# Shaping a minibinder for beta-hydroxyacyl-ACP dehydratase

Let's begin with a phenylalanine. It sits on a strand of our target, beta-hydroxyacyl-ACP dehydratase from Bacteroidales, and offers a binder both an oily ring to lean against and a backbone to hydrogen-bond with.

Here is the target: MNWENNFYRIIQVAEGENGFNSTVELMEKHPIYEGHFPFEPIVPGVCTLAIIRSCLSVYSDKNISFSKIKECKFISVIKPKAGLLISIDITFLKENTISAIVYNNDKTVLKLKATIK

And here is our 72-residue starting minibinder: QFSDYYYAEIIKYENGYIILFYDKEGRLSESPPGDSKTYEEDIKKVKELYKKNGLNPEIFDLILKINDELLQ

A model of the two together, with the target as the first chain:
Amino acid sequence: MNWENNFYRIIQVAEGENGFNSTVELMEKHPIYEGHFPFEPIVPGVCTLAIIRSCLSVYSDKNISFSKIKECKFISVIKPKAGLLISIDITFLKENTISAIVYNNDKTVLKLKATIK
Amino acid sequence: QFSDYYYAEIIKYENGYIILFYDKEGRLSESPPGDSKTYEEDIKKVKELYKKNGLNPEIFDLILKINDELLQ
């Protein structure tokens, strides 16, 4: 089963000076949340990383994958609700490296540094 | 140490992994990086935590599968 179906939707990808910003809608009803967690939906950390990869692929118009995760900091949980928008700031660095910062209502929830291929 | 938490999630990357821990209040904490020498034991410990707390271990396996797909 493709877990990405009905999990999120990329609303906008806006080019910036040395990167881009992506606006992503999260959907609160999904089979994953039956197990993560039965008492309250919380976005799995791996799913947030997959959304970042998807935004990179849309921006680059090609299939992007992570070849190496250099640093990853999960700062706080993301609790989906109908119409929730998260913001992802991508900065392109040297040696095919990206820096990503994920925001939920101006609060930083995740920081990533990774090489892409 | 695992027994102090309600849930856990393993995030793999090329040469290691981390563990995200969740308590019953939804508070998040993160392990120091692990490596291939400790990986299988930590997988077992997370599954044991799921069993102890009545959680479906199949969701843990799905999350690991999603993680594997990120690194392809």

Every structure and binding outcome we discuss is predicted by computation rather than measured.

That phenylalanine is the target's F74, and the binder's strands surround it with I11, I18, L20 and L28. The binder's first strand also meets the target's loop around F37, while its second helix runs past the target's V46. We compare each design with the parent sequence, meaning the best so far.

## 1. Y7F

Our first substitution, Y7F, seems not to matter for predicted binding, so the parent stays. On the binder's first strand, tyrosine rests against the target's F37 and F39. Phenylalanine keeps F37 and trades F39 for H36, which suggests that the hydroxyl contributes little.

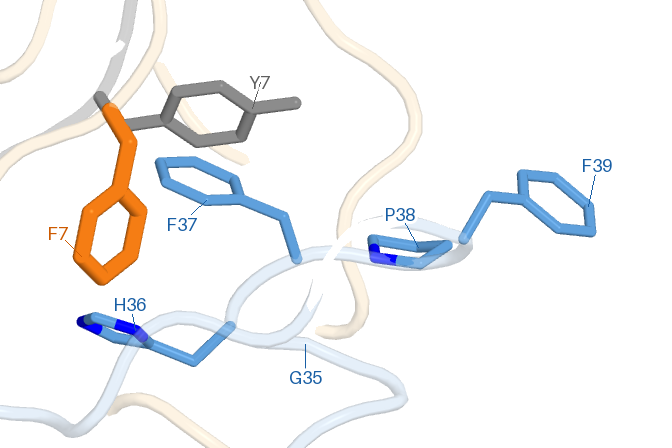
Y7F, with the old side chain in gray, the new one in orange, and target residues including H36, F37 and F39 in blue. Dashes in these pictures mark polar contacts in a single prediction; the text goes by what most predictions agree on, which may be fewer bonds.

## 2. E9K and L71I

Predicted binding strength for the E9K, L71I variant is far lower than for the parent, and we keep neither. The binder's E9, on the first strand, hydrogen-bonds to the backbone of the target's G45 and V46, while L71 in the binder's tail only grazes the target's F66 and K117.

The variant cannot be placed reliably, so we have no new contacts to read. Lysine cannot accept hydrogen bonds as glutamate does, making it the likelier culprit, but the two substitutions are not separated here.

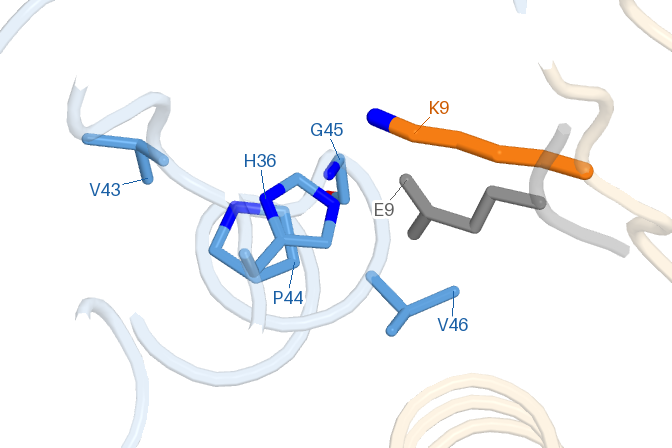
E9K beside the target's H36, P44, G45 and V46.

## 3. L28T

If we make L28T, the parent is expected to be matched as a binder. Leucine, on the third strand, lies against the target's F74, S76 and V77. The smaller threonine only brushes F74 and V77, and the binder's I11 loses the target's G45. Full coverage of this patch appears optional, though leucine stays.

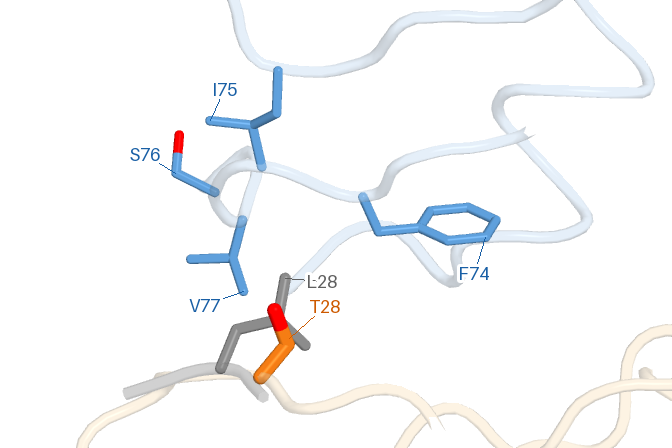
L28T with the target's F74, I75, S76 and V77.

## 4. L28I

When L28I enters the parent sequence, modelled binding holds steady. Isoleucine meets the same target residues as leucine, F74, S76 and V77, so moving the branch point seems to make little difference. Again we keep leucine.

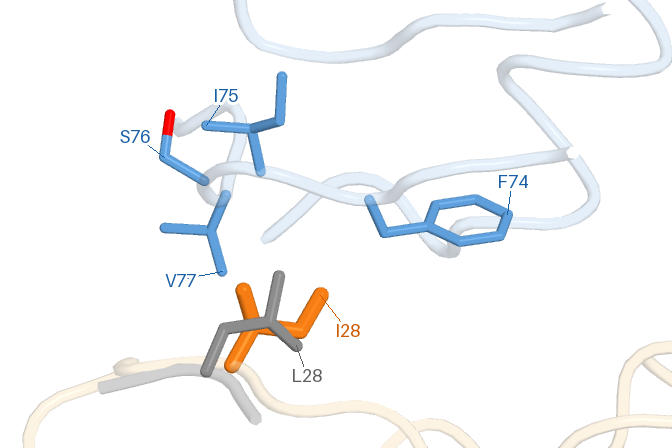
L28I alongside target residues F74 through V77.

## 5. E69K and L71V

Together, E69K and L71V appear to leave predicted binding unchanged. On the second helix, glutamate skims the target's W3, and lysine finds no lasting partner. In the tail, valine settles against the target's F66 and I69, where leucine made only glancing contact with F66 and K117. The binder's Q72 also gains a backbone hydrogen bond with the target's F66. These added contacts bring no evident advantage, and the parent stands.

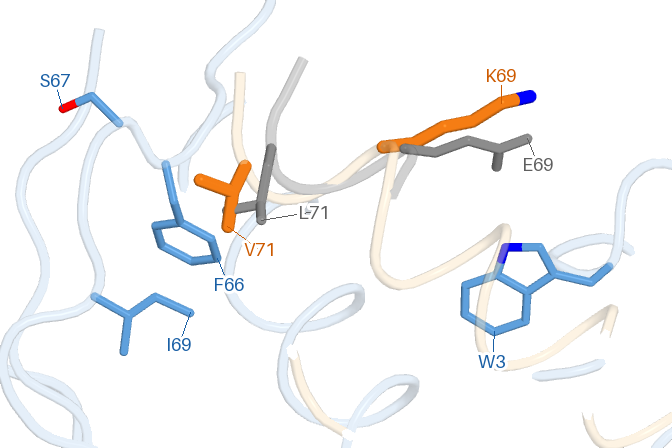
L71V and E69K with the target's W3, F66, S67 and I69.

## 6. I63W

Computed binding strength for I63W is level with the parent, which we retain. From the second helix, isoleucine touches the target's H36, P44 and V46, and tryptophan adds I32. Elsewhere, the binder's Y13 gains the target's C72 while its I11 loses the target's G45. There seems to be room for a large ring, but no reward.

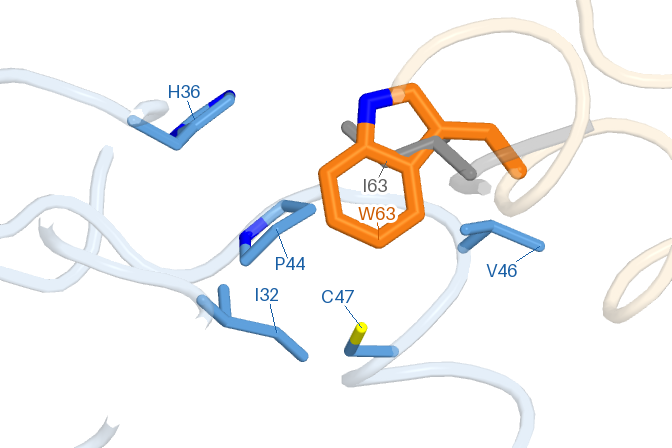
I63W among the target's I32, H36, P44 and V46.

## 7. I59K

If I59K goes in, the parent is predicted to be outperformed, so this becomes our new parent sequence. Isoleucine, on the second helix, sits against the target's G35, whereas lysine lies against H36. The binder's E14 gains a salt bridge with the target's K68, its Y6 shifts from the target's F39 to P38, and its I11 loses the target's G45.

Why might this help? A polar-tipped side chain may suit the neighborhood of the target's acidic E34, although this design's contacts don't establish that.

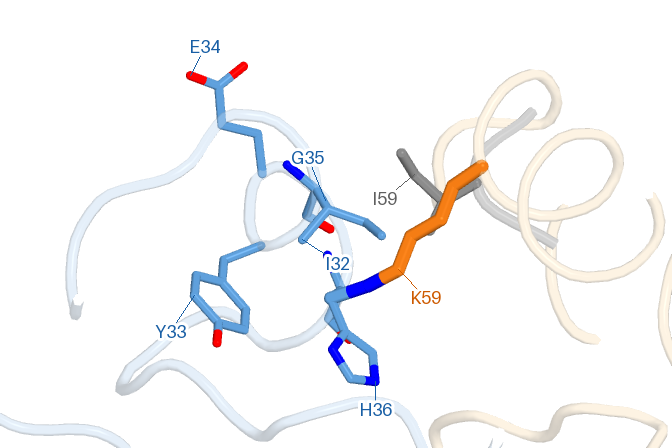
I59K near the target's E34, G35 and H36.

## 8. I18S

With I18S introduced, predicted binding stays about where it is. Isoleucine on the second strand touches the target's F74, and serine has no persistent target contact. Perhaps the binder's other hydrophobic residues cover that ring well enough. We carry on with isoleucine.

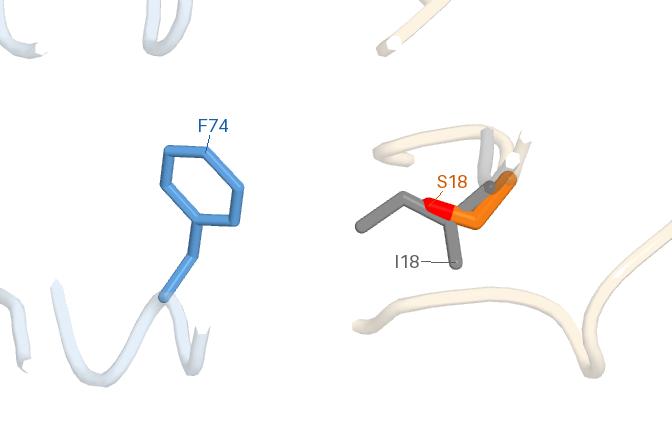
I18S and the target's F74.

## 9. I63L

I63L seems to help predicted binding, and it joins I59K in the parent sequence. Isoleucine here contacts the target's P44 and V46. Leucine keeps both and reaches I32, while the binder's L62 loses the target's M1. Remember that tryptophan also reaches I32, without benefit in the earlier parent. So that contact alone is a poor explanation, and leucine's shape or its greater liking for helices may matter.

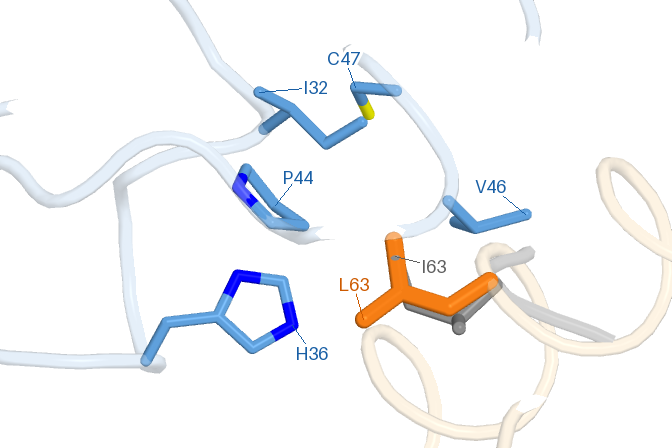
I63L with the target's I32, H36, P44 and V46.

## 10. G26H and E30Q

For the G26H, E30Q variant, modelled binding strength is on a par with the parent, so neither is adopted. Both sit on the third strand. Glycine scarcely reaches the target, while histidine meets its F37, E40 and I42 and hydrogen-bonds to E40. Glutamate bonds to the backbone of the target's F74, and glutamine bonds to that of C72 as well. Losses elsewhere, including contacts with the target's P38 and I32, may offset these gains.

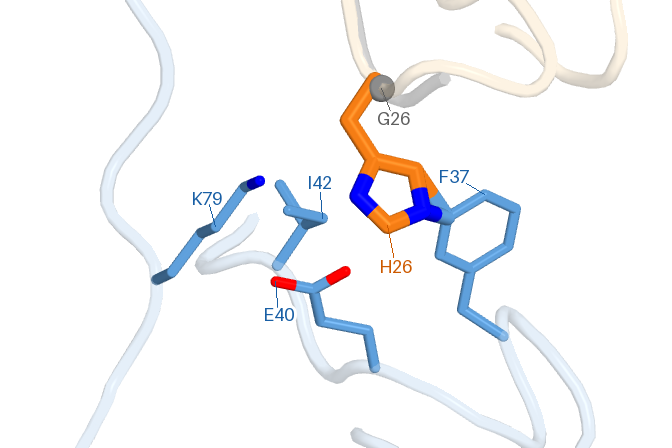
G26H beside the target's F37, E40, I42 and K79.

## 11. Y7A and E30Q

Make Y7A and E30Q together, and we expect the parent to be surpassed as a binder. Both are carried forward. Tyrosine touches the target's H36 and F37, and alanine keeps only F37. Among other shifts, the binder's Y22 picks up the target's H36, and its I11 gains the target's L49.

Glutamine again bonds to the backbone of the target's C72 and F74, plausibly because an amide can both donate and accept hydrogen bonds. Alanine may give its neighbors room to settle. Neither substitution is tested alone, so the credit belongs to the pair.

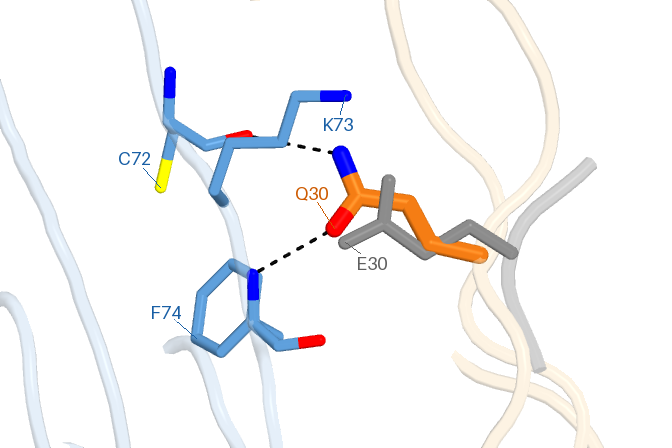
E30Q with the target's C72, K73 and F74.

## 12. L20I and L71M

When we introduce L20I and L71M, computed binding holds level, and the parent is unchanged. On the second strand, isoleucine meets the target's F74 just as leucine does. In the tail, methionine keeps leucine's contact with the target's I69 and adds F66. Both spots seem tolerant of a different hydrophobic shape.

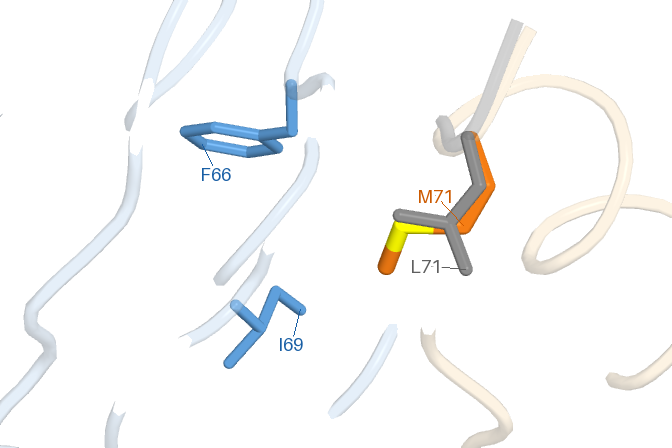
L71M next to the target's F66 and I69.

## 13. P57V

P57V seems to make no difference to predicted binding. Neither proline nor valine holds a contact with the target from this spot on the second helix. The binder's E14 stops resting against the target's K68, at no apparent cost. Proline stays.

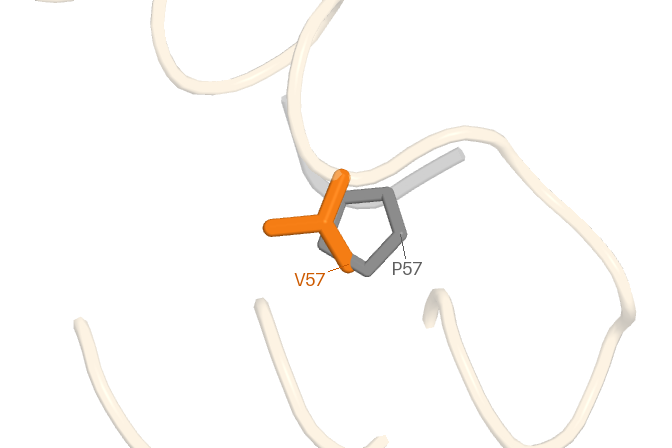
P57V, with no target residue close enough to draw.

## 14. K59Y

The K59Y variant is predicted to bind about as strongly as the parent, which keeps its lysine. By now that lysine forms a salt bridge with the target's E34 and touches G35. Tyrosine lies along the target's I32, E34 and G35 and hydrogen-bonds to E34. We can infer that positive charge is not essential here, since a hydrogen bond with broader contact seems to serve equally well.

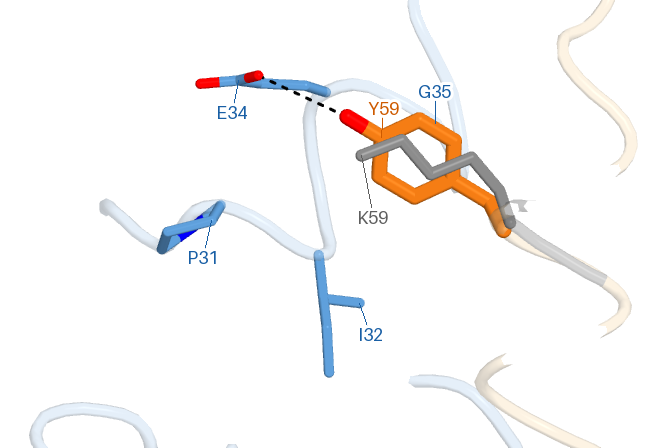
K59Y with the target's P31, I32, E34 and G35.

## 15. T38K

If T38K goes ahead, the modelled result is a binder about equal to the parent. This position is on the first helix, where neither side chain steadily engages the target. The binder's E14 again loses its packing against the target's K68 without evident harm, and we keep threonine.

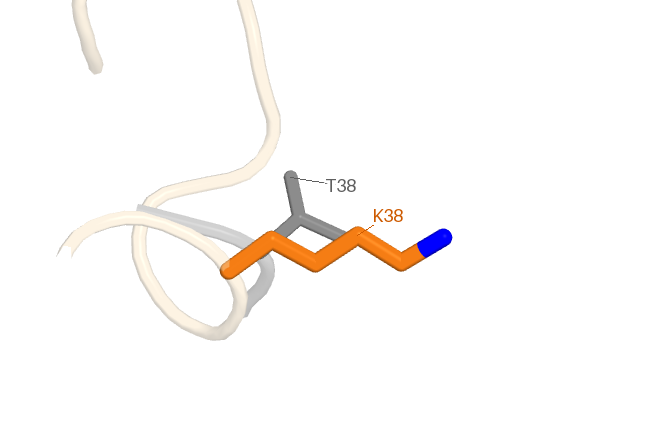
T38K, with no target residue near enough to be shown.

## 16. G26M

On introducing G26M, we see predicted binding hold steady. Glycine hardly meets the target, whereas methionine stretches across its F37, E40 and I42. Meanwhile the binder's Y6 and L28 lose the target's F39 and V77, respectively. As with histidine, filling this space seems to exchange some contacts for others, so glycine remains.

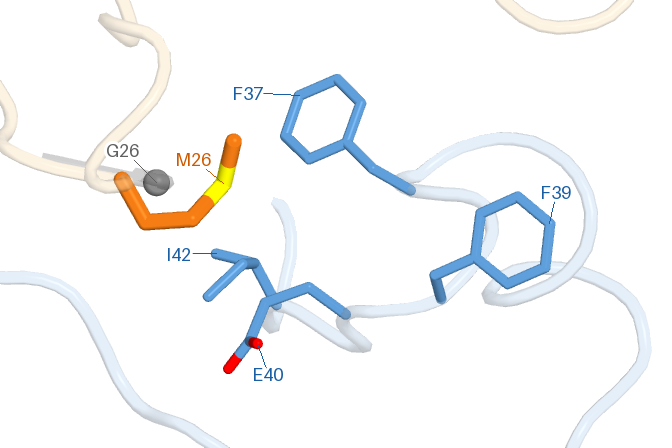
G26M beside the target's F37, F39, E40 and I42.

## 17. E9W

E9W seems to hurt predicted binding, and the parent is kept. Tryptophan preserves contact with the target's P44, adds H36 and F37, and hydrogen-bonds to H36, as does the binder's Y50. But glutamate's bonds to the backbone of the target's G45 and V46 are gone.

Those residues begin a helix, where free backbone NH groups typically welcome a carboxylate. Losing that arrangement would explain both this result and the one involving E9K.

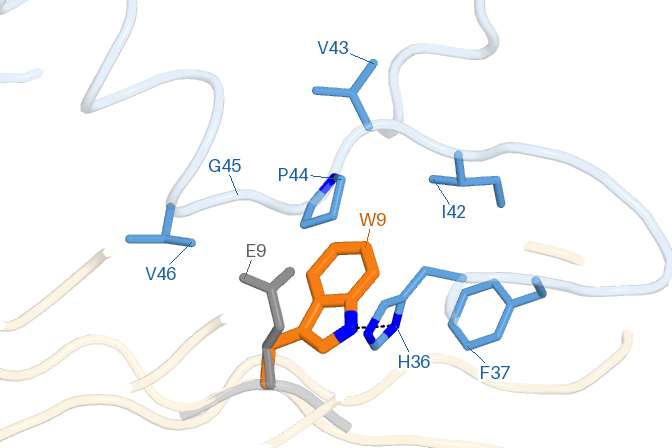
E9W among the target's H36, F37, P44, G45 and V46.

## 18. E14W

Expected binding strength for E14W is level with the parent, so glutamate stays. From a binder loop, it touches the target's K68 and forms a salt bridge with it. Tryptophan keeps the contact without the charge pairing, suggesting that this salt bridge is replaceable.

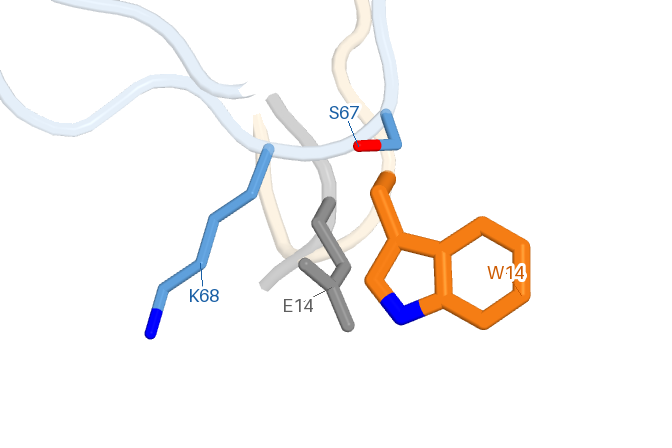
E14W with the target's S67 and K68.

## What this target wants

Our best design overall carries Y7A, E30Q, I59K and I63L: QFSDYYAAEIIKYENGYIILFYDKEGRLSQSPPGDSKTYEEDIKKVKELYKKNGLNPEKFDLLLKINDELLQ

It is predicted to bind far better than the starting design, and its interface is modelled with confidence.

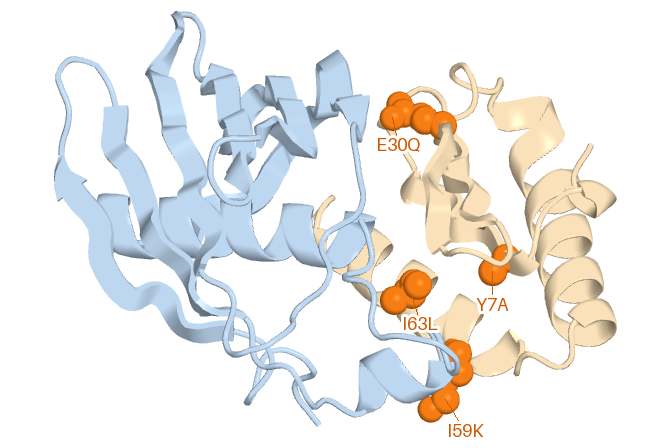
The final complex, with the target in pale blue, the binder in pale orange, and side chains that differ from the start as orange spheres.

So what should you take away? The predictions favor polar side chains matched to the target's backbone. Keep glutamate at binder position 9, facing the target's G45 and V46. Glutamine at binder position 30 bonds to the target's C72 and F74, and is favored in combination with a small alanine at binder position 7.

On the binder's second helix, they favor leucine at 63, against the target's P44 and V46, and at 59 a side chain able to bond with the target's E34, either lysine or tyrosine. A hydrophobic cluster surrounds the target's F74, although the binder's I18 or L28 can individually become small and polar. The binder's I11, Y22, I66 and L70 also supply nonpolar contact, but we have no substitutions to test them.

The predictions give little reason to add bulk at binder position 26, vary the tail, or alter residues away from the interface. Above all, they argue against replacing the binder's E9 with a positive or bulky side chain, even one that touches more of the target.